Substitutions in a minibinder against an ABM domain-containing protein

The target was an ABM domain-containing protein from leotiomyceta, possibly a single domain of it.

Target sequence: MLTTHPDTDMRAKPDQESISKLSAKLQEASAVYSKDKETLSWHVMQSVHDPQDFCIVERYLNEGSQTYHLNNPYWKTFDPYVIPLLEKEMDLRRFEELEEKKE

Starting binder sequence: HSPSPSSEEEREEIELAMYATRREMKYMLYDLRQAMHVTRSLYEYYAERAEGGDEEAREKAERLKRKLEELQREYARLKRALEALRRALERFQ

Computed backbone of the complex, before any changes:
């Protein structure tokens, strides 16, 4: 069974208000989306080098599990709120979780 | 000129390629679904602004609508191809 990691990169507009609003809304979204069925985690991170850069890493139980997240109606609140805060369009990528080595 | 490696070896190579292709097509479908979701959200945002008279938003909404329709056609095409591949794999077993 392969756990996939969608990765969404967001870049806030350069003003402090946009950065702060995006940070707060992402944290709210993490609390909401992390409870979706078959969602293992929905983590949000900010770059240590550039406060405008944020990353969302999503982990799901199965290949098709992201469907439950995409169907959560919370996007109707989240998406319109964050879109005007962004300097550019989101960057979407997909990864597979590599096996963790134990010593 | 139809001689080839043993039919068992050729069949095994074809089956392995089919599994690899199926895996890639599944991820492409998931990526298309995510792209359609994001494109729809952007479309709705700019379409609302366009109803308020924002000409730049109207142009963006029109572009996003065309992009969404294109993504939907790509998704439908890929989904049909994946289904055909799944049936082909069943015949190998």

All structures and binding effects described here came from computation, not from measurement.

The first step was H37W, in the binder's first helix, where the histidine rested against the target's L70 and W75. Predicted affinity was far lower, and no reliable bound structure emerged. The broad, rigid indole may not have fitted the space beside those residues. The starting design remained the parent sequence.

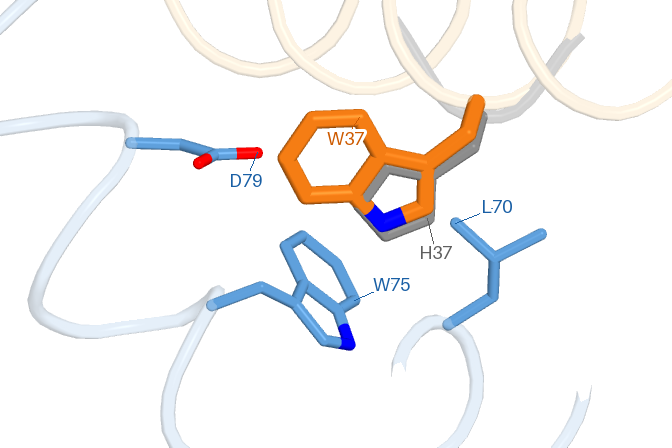
H37W laid onto the parent's pose near target L70, W75 and D79, with the old side chain gray, the new one orange and target residues blue. Throughout, dashed lines are the polar contacts of just the one model drawn; the description keeps to bonds found in a majority of the models.

Y27D replaced a first-helix tyrosine that lay against the target's T4, R94 and E96 and hydrogen-bonded to E96. The variant was a much poorer predicted binder, could not be placed with confidence and was dropped. Aspartate probably gave up too much packing surface while bringing a negative charge near E96.

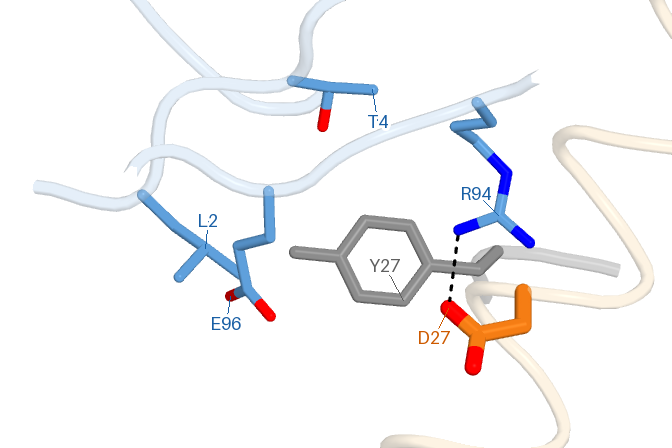
Y27D with target L2, T4, R94 and E96.

One helical turn earlier, R23K exchanged an arginine that formed a salt bridge with the target's E96. Predicted affinity was essentially unchanged, so the parent sequence stood. Lysine made the same bridge, suggesting that either positive group could serve.

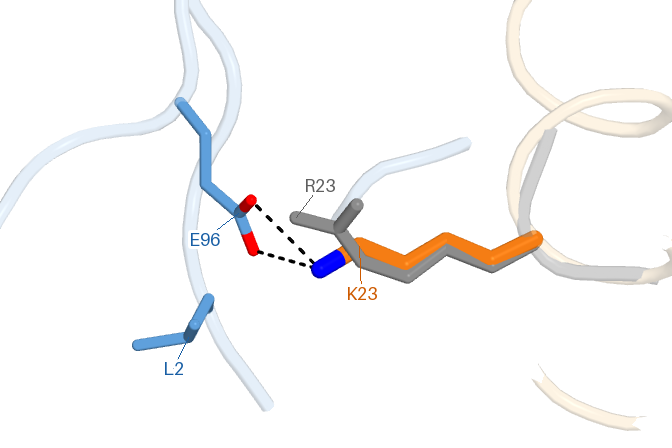
R23K with target L2 and E96.

R23A+R40K+Y45F altered that arginine along with R40, which leaned on the target's W75, and Y45, which covered its I83 and P84. The combination came out far behind in the prediction and was discarded. With no dependable model of the complex, the loss could not be assigned to any one substitution.

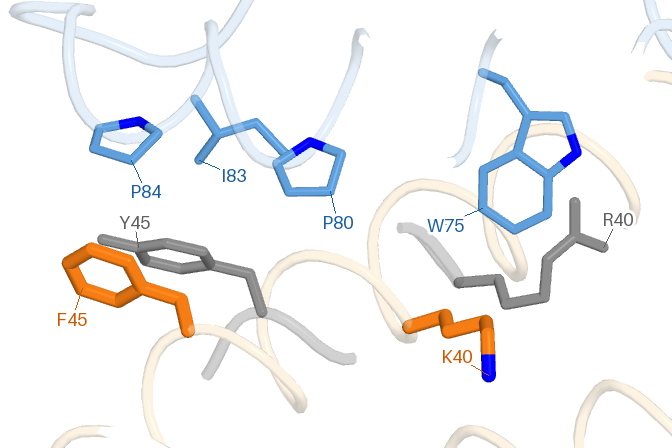
Y45F and R40K with target W75, P80, I83 and P84.

D31Q took the charge from a first-helix aspartate paired with R94, on a target strand. It was computed to be strongly unfavorable, leaving the binding geometry uncertain, and was not kept. A neutral amide can hydrogen-bond but cannot form a salt bridge, and its extra length may also have mattered.

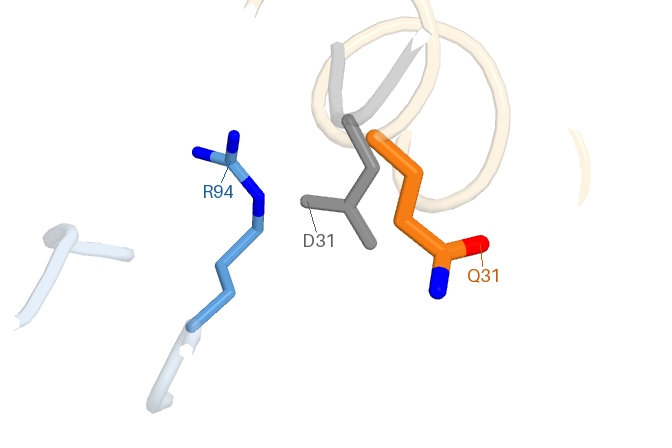
D31Q with target R94.

The next step was Y27W+S41K+R63H. Binder Y27 sat against the target's T4, R94 and E96, S41 hydrogen-bonded to the target's D79, and R63, in the binder's second helix, had no consistent contact. Predicted affinity was lower, and the set was dropped. No trustworthy arrangement was obtained, and this step alone could not separate the substitutions.

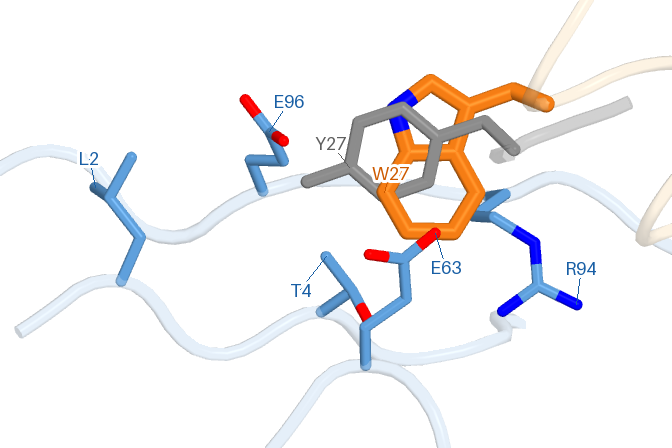
Y27W with target L2, T4, E63, R94 and E96.

D31E lengthened the aspartate bridged to the target's R94 while preserving its charge. This made a far poorer predicted binder, with no well-defined complex, and aspartate stayed. Since glutamine had also fared badly, the site seemed to need aspartate's short reach, and negative charge alone was not enough.

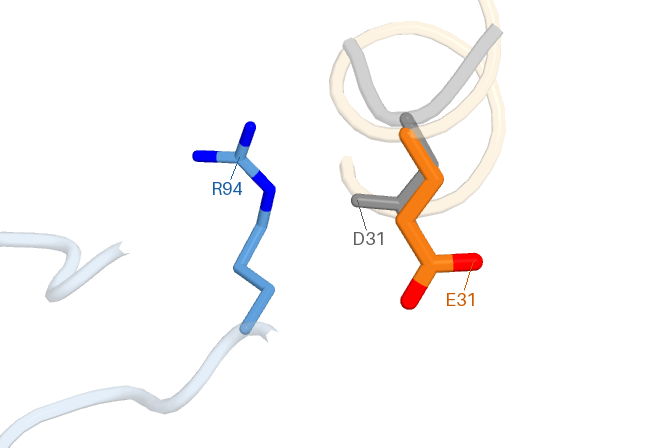
D31E with target R94.

Y27W was then tried alone, enlarging the ring that touched the target's T4, R94 and E96. The prediction was about level with the parent sequence, which was retained. Tryptophan lay against the target's T3, E63 and R94 without the hydrogen bond to E96, and binder S41 picked up contact with W75. Aromatic surface apparently mattered more than that bond. The earlier combined loss therefore more likely involved S41K or R63H.

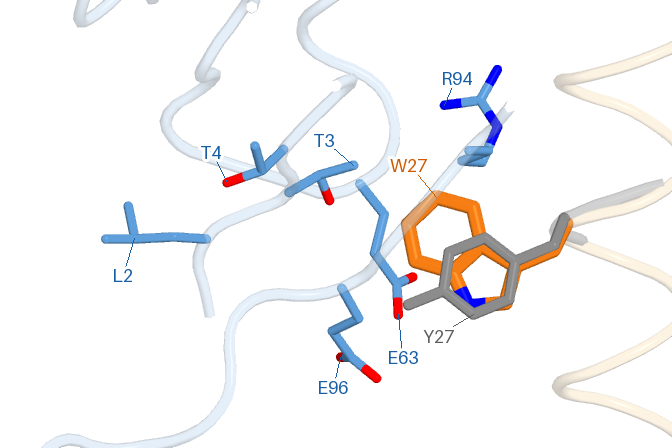
Y27W with target L2, T3, T4, E63, R94 and E96.

L42I changed the branching of a first-helix leucine in contact with I83, on a target helix. Predicted affinity hardly moved, and leucine stayed. Isoleucine met the same residue, as might be expected of a similarly sized hydrophobe. Added contacts elsewhere, including a hydrogen bond from binder H37 to the target's L70 backbone, brought no net benefit.

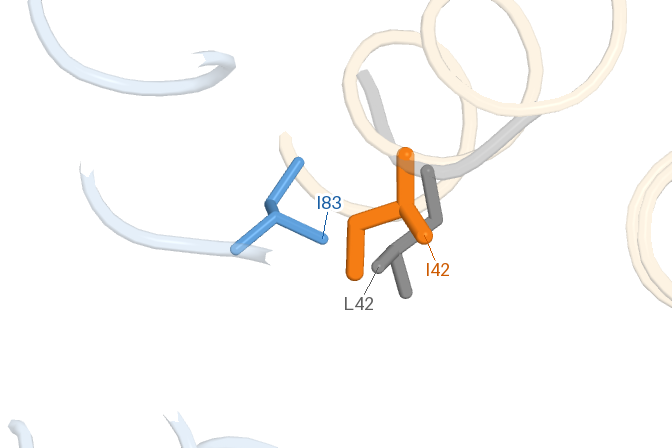
L42I with target I83.

H37R returned to the histidine beside the target's L70 and W75. Predicted affinity was higher, and this variant became the parent sequence. Arginine gave up L70 but stayed against W75 and formed a salt bridge with D79. Unlike tryptophan, its flexible chain could apparently lie along the ring and deliver a positive charge to the acid. Elsewhere, binder R23, Y30 and L42 gained contact with target E63, Q66 and E89, respectively.

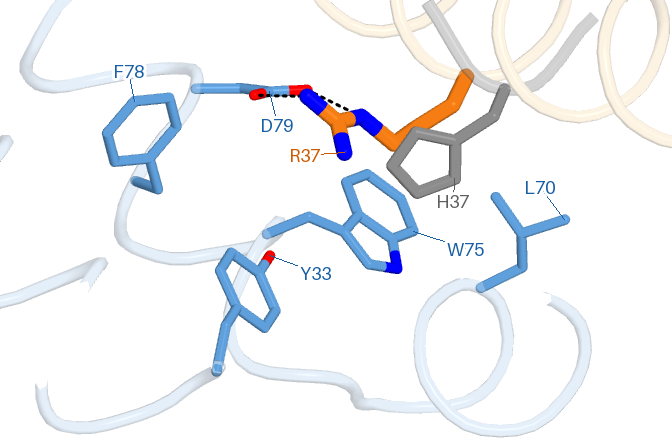
H37R with target Y33, L70, W75, F78 and D79.

One turn along, S41R replaced the serine that sat against the target's D79 and hydrogen-bonded to it. The variant fell far behind in the prediction, lacked a convincing bound structure and was set aside. Despite the complementary charge, a long side chain probably crowded this close approach or competed with binder R37. That reading would also fit the earlier set containing S41K.

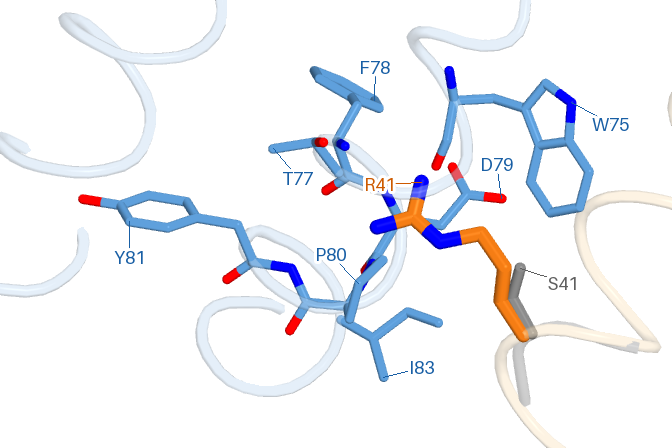
S41R laid onto the parent's pose, with target residues including W75, D79, P80 and I83.

Y45K substituted the first-helix tyrosine covering the target's I83 and P84. Predicted affinity was much lower, so tyrosine was kept. The complex could not be modelled reliably, but a slim, charged lysine would plausibly cover this nonpolar patch poorly. Whether any ring would do remained open, since Y45F had appeared only in an unfavorable combination.

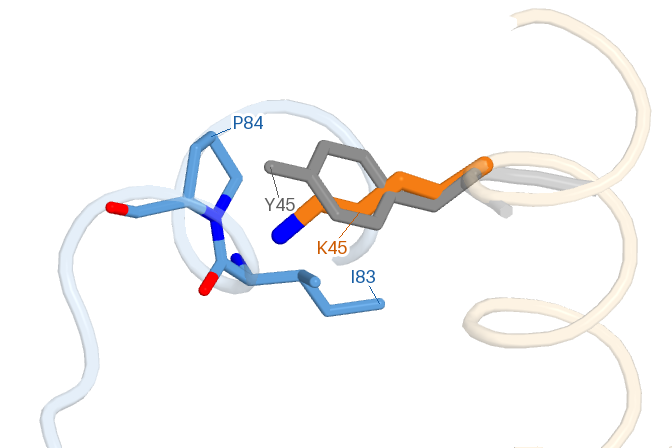
Y45K laid onto the parent's pose, with target I83 and P84.

V38W put a large ring in place of a first-helix valine that touched only the target's M90. The result was a better predicted binder and was carried forward. Tryptophan reached the target's D79, V82, I83 and L86 as well as M90, probably filling a largely hydrophobic hollow that valine had left open. Binder Y30 also gained a hydrogen bond to target T67, while L42 lost contact with E89.

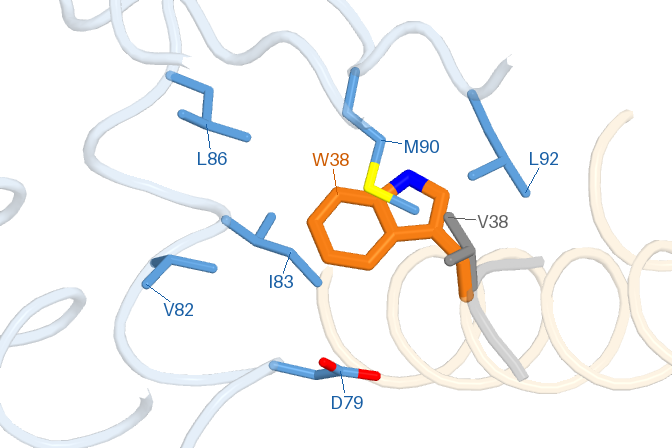
V38W with target D79, V82, I83, L86, M90 and L92.

L42V shortened the leucine resting on the target's I83. The substitution was computed to be roughly neutral and was not adopted. Valine still reached I83, so this position seemed indifferent to the exact shape of an aliphatic side chain.

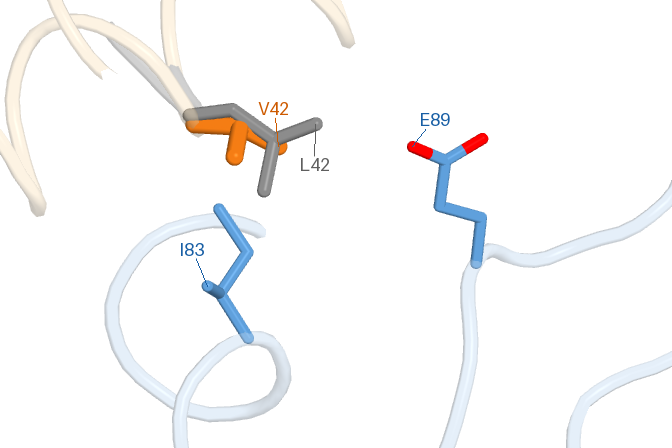
L42V with target I83 and E89.

E24R reversed the charge of a first-helix residue with no lasting target contact. Predicted affinity stayed about the same, as did the parent sequence. Arginine found no partner either, which likely explained the lack of effect.

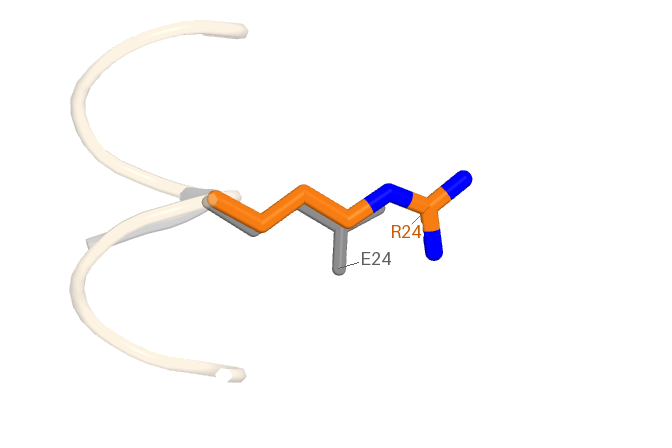
E24R, with no target residue close enough to draw.

P3S replaced a proline in the binder's N-terminal loop that made no regular contact with the target. The prediction showed no real difference, and proline was retained. Serine also stayed clear of the interface, where its added flexibility presumably counted for little.

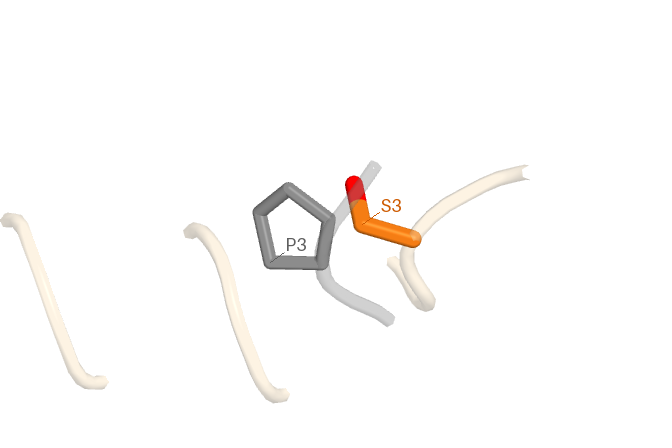
P3S, with no target residue near enough to show.

R23V+E24R+M28R combined changes along the first helix. R23 by then touched the target's M1 and E63, hydrogen-bonded to the L2 backbone and bridged to E96, while binder E24 and M28 had no stable contacts. The set came out ahead in the prediction and became the parent sequence. Valine settled against target L2, binder Y27 took up a hydrogen bond to that residue's backbone, and neither new arginine engaged the target. Binder W38 gained target M10 and F78 but lost L86, and Y30 lost its hydrogen bond to T67. The helix may have seated better, or added positive charge may have suited nearby acidic groups. E24R had been neutral alone, but no single substitution could be credited.

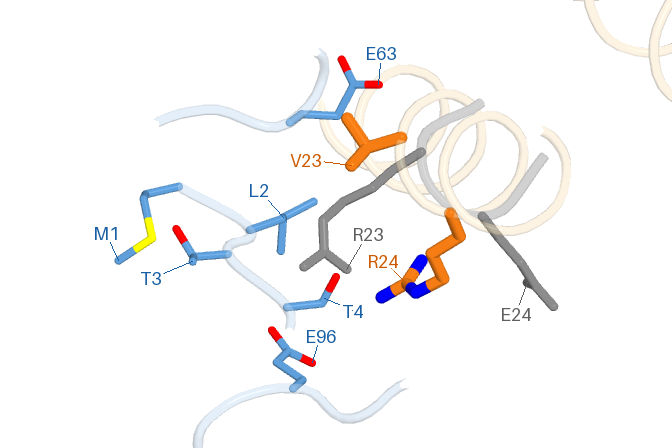
R23V and E24R with target M1, L2, T3, T4, E63 and E96.

S2H+Y30L+Q34G changed a non-contacting loop serine and two first-helix residues. Y30 hydrogen-bonded to the target's E63 and lay across E63, G64, T67 and L70, and Q34 touched its L92. The combination was computed to be unfavorable and was not kept. Leucine reached only target Q66 and L70, glycine just grazed L70, and histidine stayed out of contact. Binder R37 traded its D79 salt bridge for contacts with L70, and W38 slipped from M10 and F78 back toward L86. Lost packing or a glycine-weakened helix could have been responsible, though the substitutions were not separated.

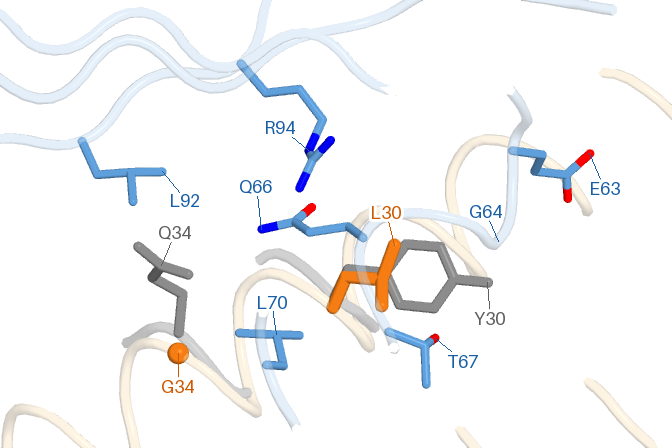
Y30L and Q34G with target E63, G64, Q66, T67, L70, L92 and R94.

The best design overall carried R23V+E24R+M28R+H37R+V38W. Its predicted affinity was far higher than the starting design's, and its interface was modelled with confidence.

Final binder sequence: HSPSPSSEEEREEIELAMYATRVRMKYRLYDLRQAMRWTRSLYEYYAERAEGGDEEAREKAERLKRKLEELQREYARLKRALEALRRALERFQ

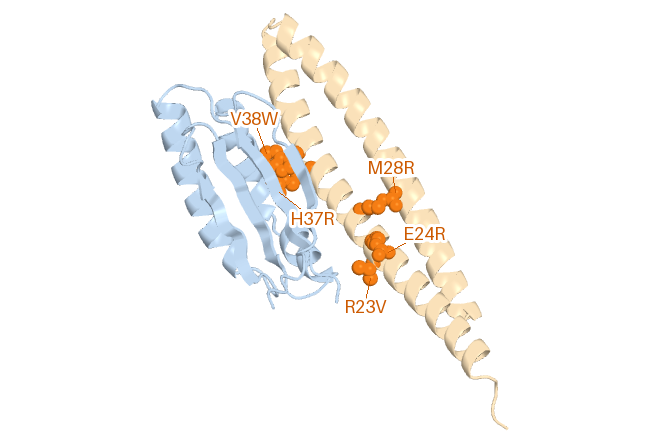
The whole final complex, with the target pale blue, the binder pale orange and side chains that differ from the start as orange spheres.

The predictions favored an interface carried mainly by one face of the binder's first helix. They preferred tryptophan at 38, among the target's M10, F78, V82, I83, M90 and L92, and arginine at 37, against W75 and paired with D79. They also favored an aromatic ring at 27 near R94, aspartate at 31 bridging to R94, a small serine at 41 against D79, and tyrosine at 45 over I83 and P84. Keeping Y30 and Q34 was supported only by a combined step. Position 42 accepted leucine, isoleucine or valine, and the salt bridge from 23 appeared dispensable. The predictions argued against aspartate at 27, longer side chains at 31, tryptophan at 37, long basic residues at 41 and lysine at 45.